The target was a STAS domain-containing protein from Paraburkholderia, with the sequence: MAHRDVLSTTLEHRGDALVVTLAGRLDSSVAEKFHQMLRDAIVPTVRRLVIDFNGLDYINSAGLRIVLMVGKQIHGAEGRVIFVGLHGIVEEVFGTCGFLIIFDTAPSLEAALGAP

The starting design was a 93-residue minibinder: SKKDKKAIKKLEKKAAKLKKKIKKIIKEYKKSGKISDREALFELVDLLFEFVADFLDKFINNDNGNPKVIKELKKLVAVLQKEIKKYKKELDK

Modelled complex:
């Protein structure tokens, strides 16, 4: 049986923000591809990385490591990382690993983007 | 059980070493000023993440997790996070 990606990733540039929309499962099988997609999309004008987790029902340590590495890259460039839609087990593990100490959350994509 | 007690003791030992390391790193950052406050927080969270990484997968996959060991891990993590949050609060001043 052919290998299938369990993660759907959509990338959109909105001004100085990169909006990343996730659906499905972010695990070891897709972590490298996900990291490469983000590296390619994060250009110098990206000041805000917004990750929408509403569709994501699973993440493991490999996926969390990618989020942390990319977050470090954005913070090194004086940018912000903002999470939207954390829920269920994904929300719990983000809290346990300390990510909410260094990254922000917002109640909606609109709030994360700072719309008037 | 004996297996549970051994695992918890190992976690407690590792957490105690990490707590000392976190405190030492915070002290050095405050004195040196060579890296940004944001970089410092990232290094501390990275250390915390590496401490819990193996157990995060077990926590997520309840089938192979030991509830008693996971409960103790969460308690130890809360203590470590308190140290990092205290430092963050000082930076906001």
């Amino acid at each position: 049986m052919a290998h299938r990606d369990v993660l759907s990733t959509t990338l959109e540039h909105r001004g100085d923000a990169l909006v990343v929309t996730l659906a499905g499962r972010l695990d070891s099988s897709v972590a490298e591809k996900f990291h490469q997609m983000l590296r390619d999309a994060i250009v110098p004008t990206v000041r805000r990385l917004v990750i929408d987790f509403n569709g994501l029902d699973y993440i493991n340590s490999a996926g969390l490591r990618i989020v942390l590495m990319v977050g470090k890259q954005i913070h090194g460039a004086e940018g912000r990382v903002i999470f939207v839609g954390l829920h269920g087990i994904v929300e719990e593990v983000f809290g346990t690993c300390g990510f909410l100490i260094i990254f922000d959350t917002a109640p909606s994509l609109e709030a994360a983007l700072g719309a008037p | 059980s004996k297996k549970d007690k051994k695992a918890i003791k190992k976690l407690e030992k590792k957490a105690a070493k990490l707590k000392k390391k976190i405190k030492k790193i915070i002290k050095e950052y405050k004195k040196s000023g060579k890296i940004s406050d944001r970089e410092a927080l990232f290094e501390l969270v990275d250390l915390l993440f590496e401490f819990v990484a193996d157990f995060l997968d077990k926590f997520i996959n309840n089938d192979n997790g030991n509830p008693k060991v996971i409960k103790e891990l969460k308690k130890l993590v809360a203590v470590l996070q308190k140290e990092i949050k205290k430092y963050k609060k000082e930076l906001d001043k």

The site comprised the target helices bearing Ser61 to His75 and Ile89 to Ile102, together with adjoining loops. The binder's second helix laid Phe42, Val45 and Phe49 across this largely hydrophobic surface, while its third helix ran past target Glu92, Thr96 and Ile101. All structures and effects on binding described here were computed, and none was measured.

## Mutant 1: Asp46Val, Glu50Trp and Lys74Tyr

Combining Asp46Val, Glu50Trp and Lys74Tyr in the binder left predicted affinity essentially unchanged. Val46 lay more fully against target Leu68 than the aspartate had. Trp50 replaced a salt bridge to target Arg65 with packing, and Tyr74 exchanged a salt bridge to target Glu92 for a hydrogen bond while resting on target Glu92 and Thr96. The added packing may simply have offset the lost charge pairs. The starting design remained the parent sequence.

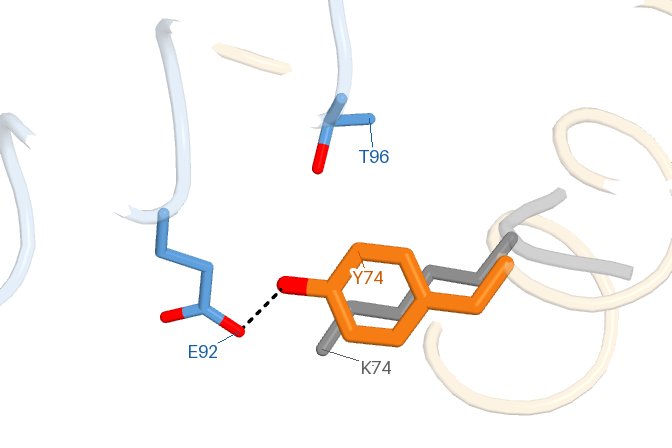
Lys74Tyr is shown with the old side chain in gray, the new one in orange, and target Glu92 and Thr96 in blue. In every panel, a dashed line is a polar contact in that particular model; a bond that most other predictions lack is treated as absent in the text.

## Mutant 2: Leu56Val and Ile60Val

Together, Leu56Val and Ile60Val were predicted to strengthen binding. Val56 preserved the contact with target Val93, while Val60 stayed on target Tyr58 and Ile89 and traded target Val93 for Asn60. Elsewhere, binder Val45, Asp57 and Lys88 gained packing against target Phe99, Ser61 and Ile101, respectively. The smaller hydrophobic side chains perhaps let the helix settle better along the site. Both substitutions entered the parent sequence.

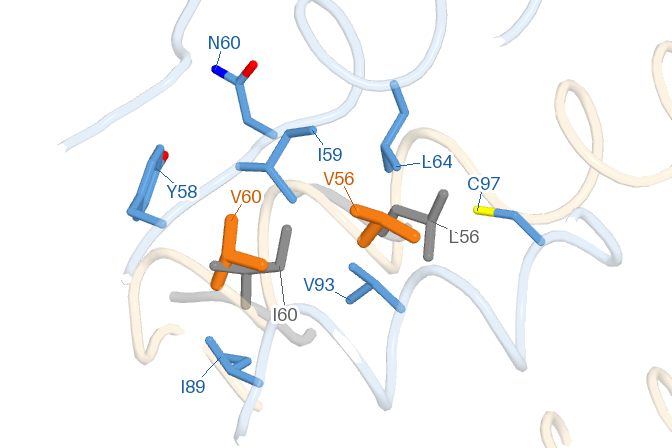
Leu56Val and Ile60Val are shown with target residues including Tyr58, Asn60, Ile89 and Val93.

## Mutant 3: Leu41Lys and Lys88Trp

With Leu41Lys and Lys88Trp, predicted affinity fell sharply. Lys41, like the leucine, only grazed target Ile102. Trp88 found no stable partner where the lysine had lain against target Ile101. Binder Lys85 also left that isoleucine, and binder Gln81 lost its hydrogen bond to the backbone of target Thr96. A loosened third helix or a charge beside a hydrophobic patch could explain the decline. Neither substitution was kept.

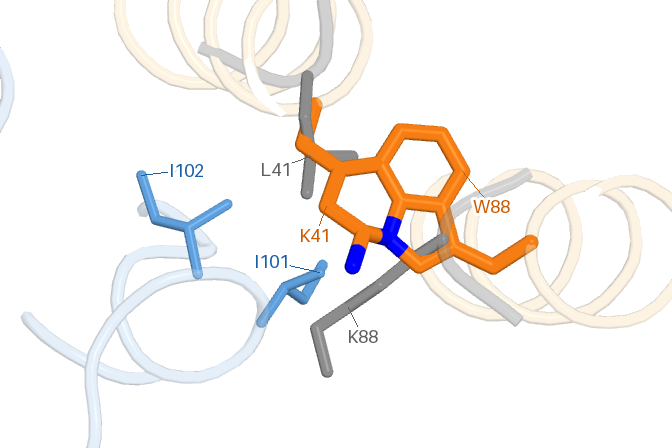
Leu41Lys and Lys88Trp are shown with target Ile101 and Ile102.

## Mutant 4: Arg38Met and Lys85Tyr

The mutant carrying Arg38Met and Lys85Tyr was comparable to the parent sequence by the score. Met38 stayed against target His75 and reached target Ile102, but lacked the arginine's hydrogen bond to the backbone of target Gly79. Tyr85 covered target Ile101 as the lysine had. A polar contact thus appeared to have been exchanged evenly for a nonpolar one, and the pair was set aside.

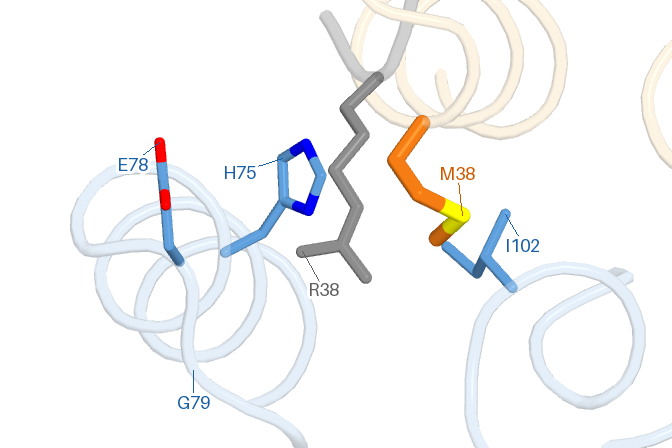
Arg38Met is drawn with target His75, Glu78, Gly79 and Ile102.

## Mutant 5: Leu41Lys, Phe42Trp and Val77Thr

Leu41Lys, Phe42Trp and Val77Thr were jointly predicted to diminish binding greatly. Trp42 touched the same target residues as the phenylalanine, including Leu68, His75 and Phe103, while Lys41 and Thr77 made fuller contact with target Ile102 and Thr96, respectively. Despite some further gains elsewhere, binder Arg38, Val45 and Phe49 lost their respective contacts with target Gly79, Phe99 and Ser61. The larger ring may have shifted the helix, although Leu41Lys, shared with mutant 3, was also suspect. The mutant was discarded.

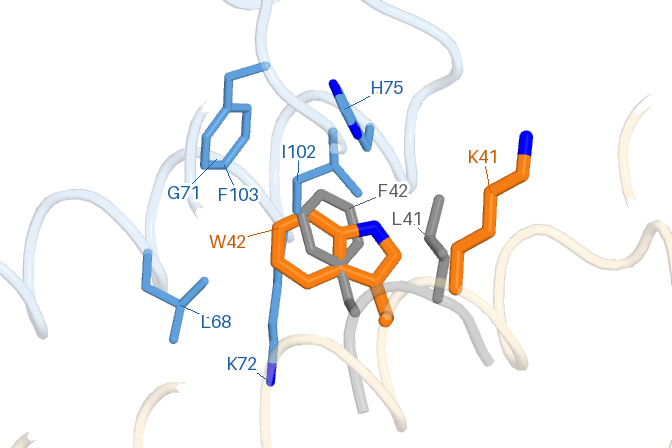
Phe42Trp and Leu41Lys are drawn with target Leu68, Gly71, Lys72, His75, Ile102 and Phe103.

## Mutant 6: Asp57Thr, Val77Ile and Lys88Leu

The combination of Asp57Thr, Val77Ile and Lys88Leu was far inferior by the score. Asp57 had packed against target Ser61 and hydrogen-bonded to both its backbone and side chain, whereas Thr57 kept only the side-chain bond. Ile77 engaged target Thr96 more fully, but Leu88 scarcely reached target Ile101. Binder Arg38, Phe42 and Val45 also lost contacts. Weaker anchoring at the serine was a plausible contributor, though it was not tested alone. The parent sequence stood.

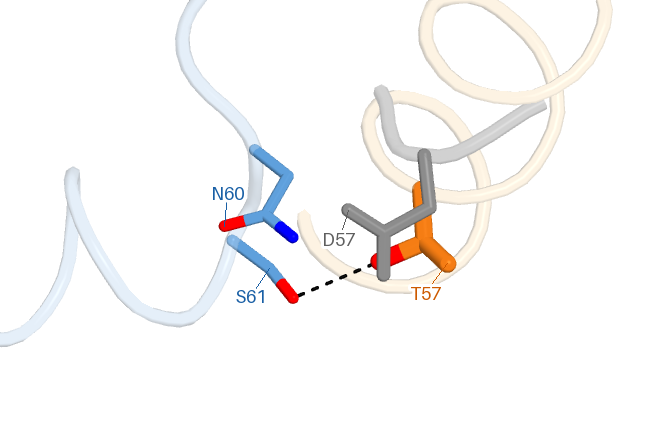
Asp57Thr is shown beside target Asn60 and Ser61.

## Mutant 7: Val52Glu, Val60Glu and Lys74Arg

Introducing Val52Glu, Val60Glu and Lys74Arg was predicted to weaken binding. Arg74 conserved the salt bridge to target Glu92, but Glu52 lost target Thr96 and Glu60 lost target Ile89. Binder Val56 also parted from target Val93, and binder Phe59 from target Ile89 and Glu92. Carboxylates are costly to remove from water and probably suited this mostly nonpolar patch poorly. None of the substitutions was retained.

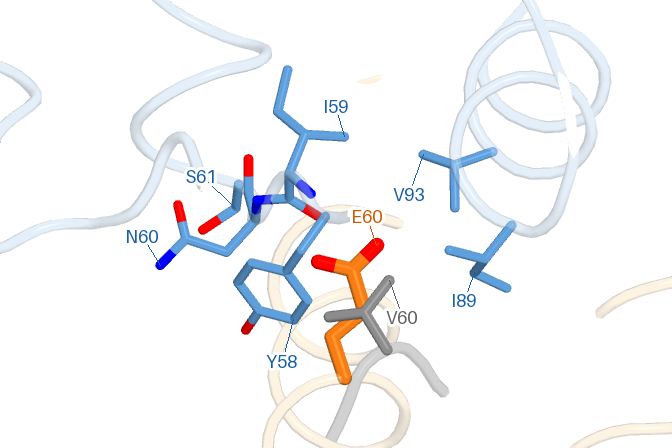
Val60Glu appears with target residues including Tyr58, Asn60, Ile89 and Val93.

## Mutant 8: Asp46Glu and Val56Ile

Predicted affinity held steady with Asp46Glu and Val56Ile. Glu46 maintained the salt bridge to target Lys72 and added packing against target Leu68, while Ile56 reached target Leu64 as well as Val93. Binder Phe49, however, lost touch with target Cys97. The extra carbon on each side chain seemed to be accommodated without net benefit, and the parent sequence was unchanged.

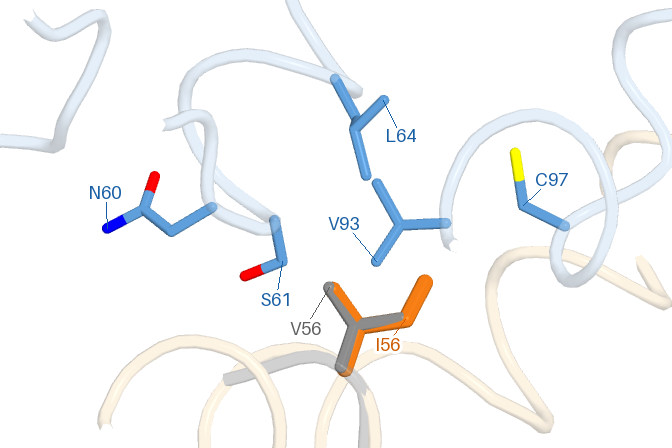
Val56Ile appears with target Asn60, Ser61, Leu64, Val93 and Cys97.

## Mutant 9: Phe49Leu, Glu50Asn and Gly65Ile

Phe49Leu, Glu50Asn and Gly65Ile were together predicted to boost binding. Leu49 kept the phenylalanine's contacts with target Leu64, Arg65 and Phe99, but not those with target Ser61, Leu68 and Cys97. Asn50 formed a hydrogen bond to target Arg65 in place of the salt bridge. Binder position 65, in a loop, had no lasting target contact before or after. Binder Arg38 and Asp57 each gave up an interaction too, so the contacts did not explain the gain. All three substitutions joined the parent sequence.

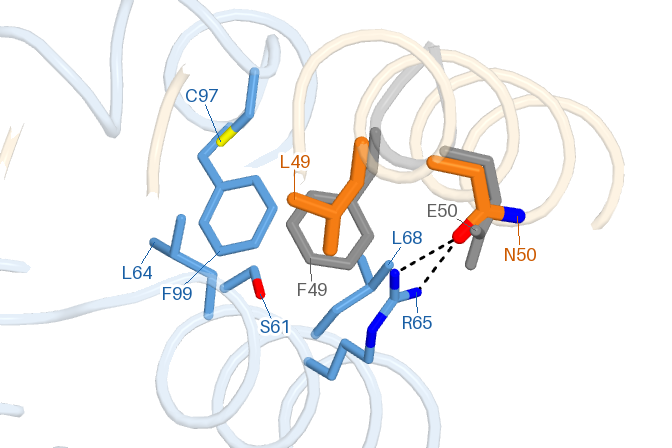
Phe49Leu and Glu50Asn are shown with target Ser61, Leu64, Arg65, Leu68, Cys97 and Phe99.

## Mutant 10: Val45Ile and Phe59Tyr

Pairing Val45Ile with Phe59Tyr made no appreciable difference to predicted binding. Ile45 added target Leu68 to the valine's contacts with target Gly98, Phe99 and Ile102. Tyr59 stayed against target Ile89 and Glu92 and hydrogen-bonded to the latter, but no longer touched target Val93. These changes may have balanced, and neither was carried forward.

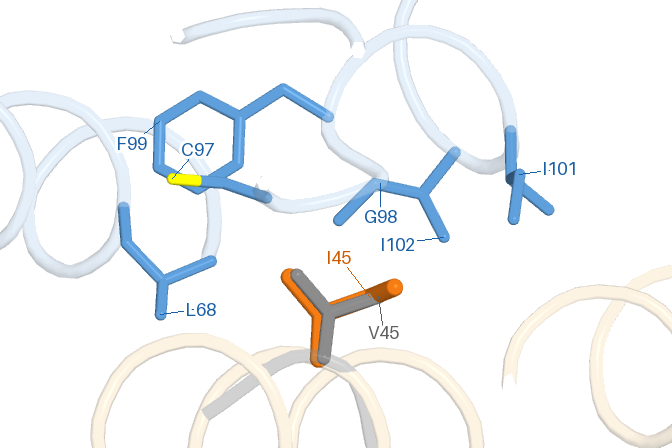
Val45Ile is drawn with target residues including Leu68, Gly98, Phe99 and Ile102.

## Mutant 11: Phe59Tyr and Val77Ala

Phe59Tyr with Val77Ala was neither superior nor inferior by the score. Tyr59 again traded contact with target Val93 for a hydrogen bond to target Glu92. The short Ala77 largely withdrew from target Thr96, while binder Arg38 gained a hydrogen bond to the backbone of target His75 and binder Gln81 met target Gly98. Close packing at binder position 77 appeared dispensable. The parent sequence was retained.

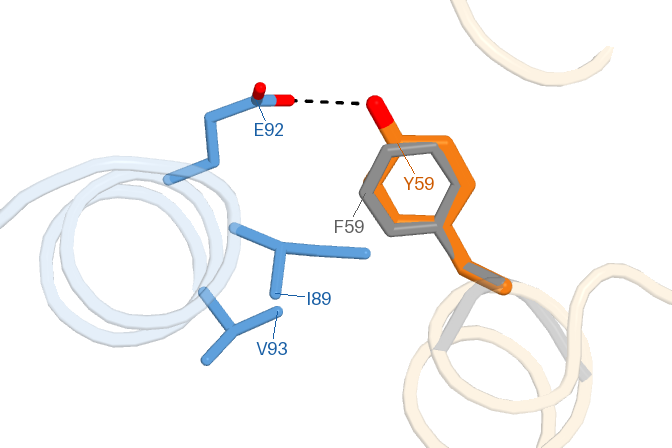
Phe59Tyr is drawn with target Ile89, Glu92 and Val93.

## Mutant 12: Val45Ile, Val52Thr and Asn61Asp

Val45Ile, Val52Thr and Asn61Asp were predicted to leave binding much as it was. Ile45 again reached target Leu68, whereas Thr52 only brushed target Thr96 and Cys97, against which the valine had packed. Asp61 preserved the asparagine's hydrogen bond to target Tyr58, consistent with either side chain serving as an acceptor. The mutant was not adopted.

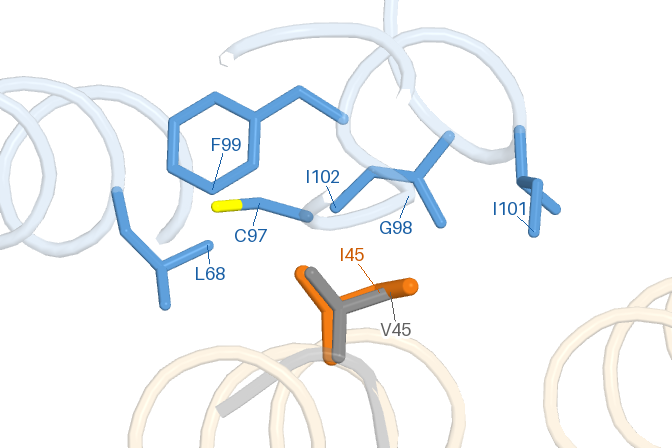
Val45Ile is shown among target Leu68, Cys97, Gly98, Phe99, Ile101 and Ile102.

## Mutant 13: Lys19Leu and Val77Ala

After Lys19Leu and Val77Ala, predicted affinity stayed roughly level. Position 19, in the binder's first helix, made no persistent target contact with either side chain. Ala77 again loosened the contact with target Thr96 as binder Gln81 gained target Gly98, supporting the inference that the valine contributed little. Both substitutions were dropped.

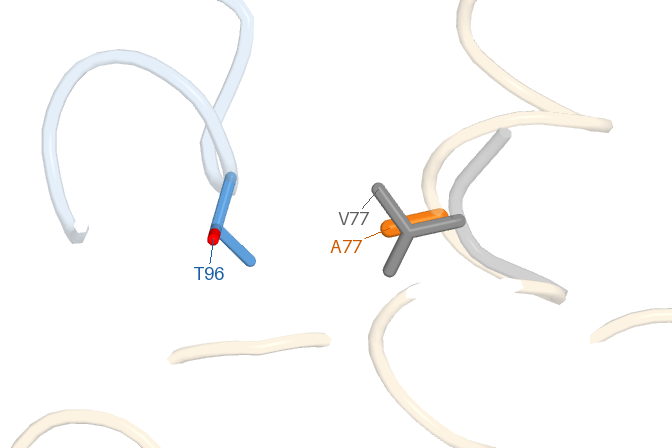
Val77Ala is shown beside target Thr96.

## Mutant 14: Val45Met, Asp57Tyr and Gln81Asn

The set of Val45Met, Asp57Tyr and Gln81Asn was predicted to weaken binding severely. Met45 added target Leu68, as isoleucine had, but Tyr57 forfeited the hydrogen bonds to target Ser61 and found no stable replacement. The shorter Asn81 still bonded to the target backbone at Thr96 but no longer at Gly95. Binder Asp46 and Val52 lost packing as well. Together with mutant 6, this suggested that hydrogen bonds to the target backbone mattered, although neither mutant isolated them. The parent sequence was kept.

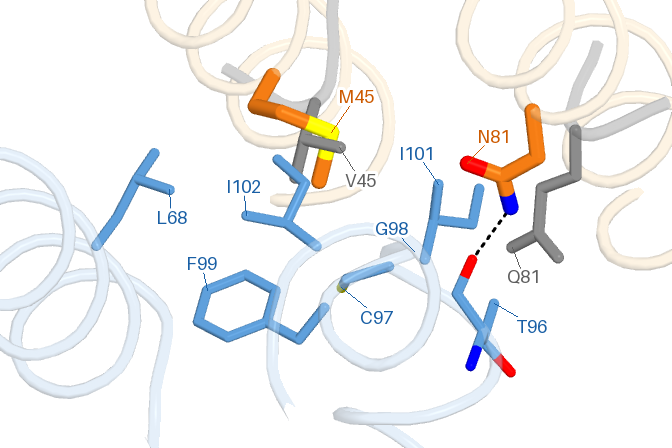
Val45Met and Gln81Asn appear with target residues including Leu68, Thr96, Phe99 and Ile101.

## Mutant 15: Val52Thr and Asn61Asp

By the score, Val52Thr with Asn61Asp roughly matched the parent sequence. Thr52 held target Thr96 but not Cys97, Asp61 kept the hydrogen bond to target Tyr58, and binder Glu39 gained a salt bridge to target Lys72. Threonine resembles valine in shape and is uncharged, which may explain why this mutant fared better than the one containing Val52Glu. The pair was not taken further.

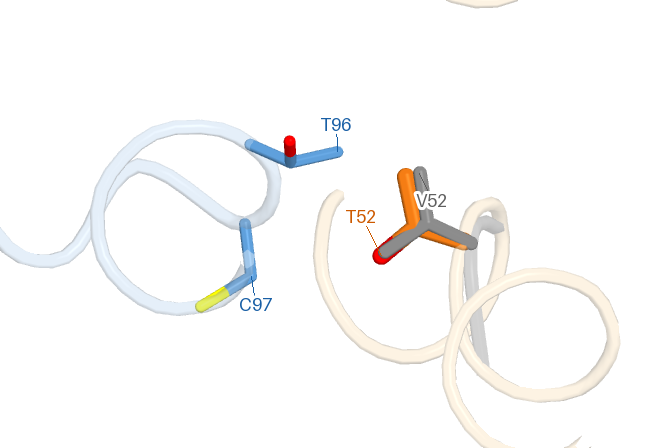
Val52Thr appears beside target Thr96 and Cys97.

## Mutant 16: Val45Ile and Leu47Ile

Val45Ile and Leu47Ile had little effect on predicted affinity. Neither side chain at binder position 47 engaged the target consistently. Ile45 once more reached target Leu68, but binder Asp46 lost its contact there, so one interaction may merely have replaced another. Neither substitution was kept.

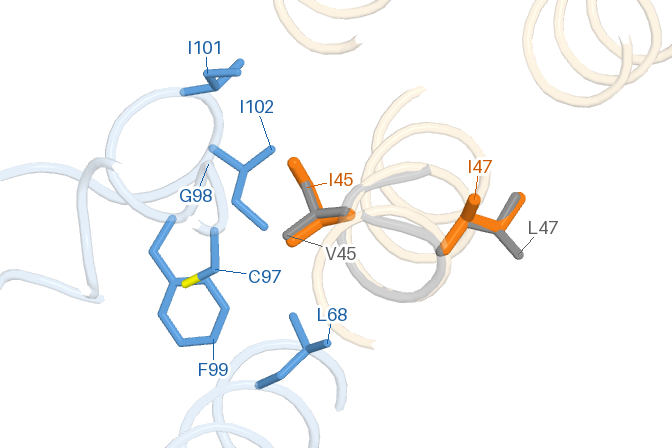
Val45Ile and Leu47Ile are shown with target residues including Leu68, Gly98, Phe99 and Ile102.

## The resulting design and the target's preferences

Mutant 9 was the best design overall, carrying Phe49Leu, Glu50Asn, Leu56Val, Ile60Val and Gly65Ile. It was predicted to bind more strongly than the starting design, and its interface was modelled with confidence. Its sequence was: SKKDKKAIKKLEKKAAKLKKKIKKIIKEYKKSGKISDREALFELVDLLLNFVADFVDKFVNNDNINPKVIKELKKLVAVLQKEIKKYKKELDK

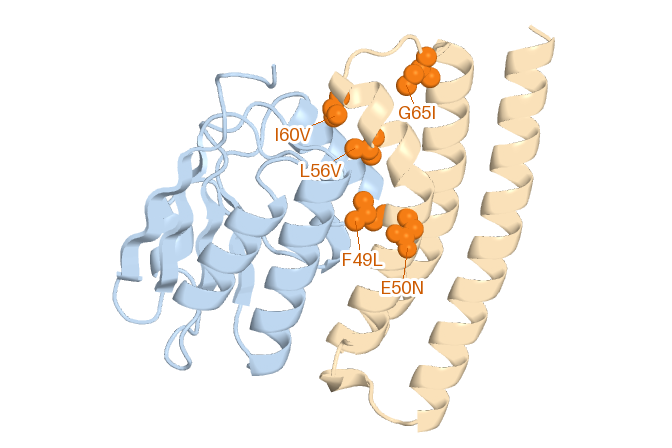
The whole final complex is shown with the target in pale blue, the binder in pale orange, and side chains that differ from the start as orange spheres.

The predictions favored a hydrophobic face on the binder's second helix. Phe42 lay among target Leu68, His75 and Phe103, Val45 and Leu49 met target Phe99, and Leu48 and Val52 met target Cys97. Binder Val56, Phe59 and Val60 covered the patch around target Ile89 and Val93. Both improved mutants included smaller aliphatic side chains on this face, at positions 56 and 60 or at 49, whereas no mutant that enlarged it came out ahead.

Around this face, the favored designs kept binder Asp57 hydrogen-bonded to target Ser61, binder Gln81 reaching the backbone of target Gly95 and Thr96, and the long side chain of binder Lys88 beside target Ile101. Binder positions 38, 46, 50, 74, 77 and 85 appeared more permissive, and conservative changes were tolerated at 45, 52, 59 and 61.

The predictions disfavored mutants with lysine at binder position 41, glutamate at 52 and 60, or a replacement for Asp57 or Lys88. Phe42Trp, Val45Met and Gln81Asn also warranted caution. Because every mutant combined substitutions, each of these individual preferences remained an inference.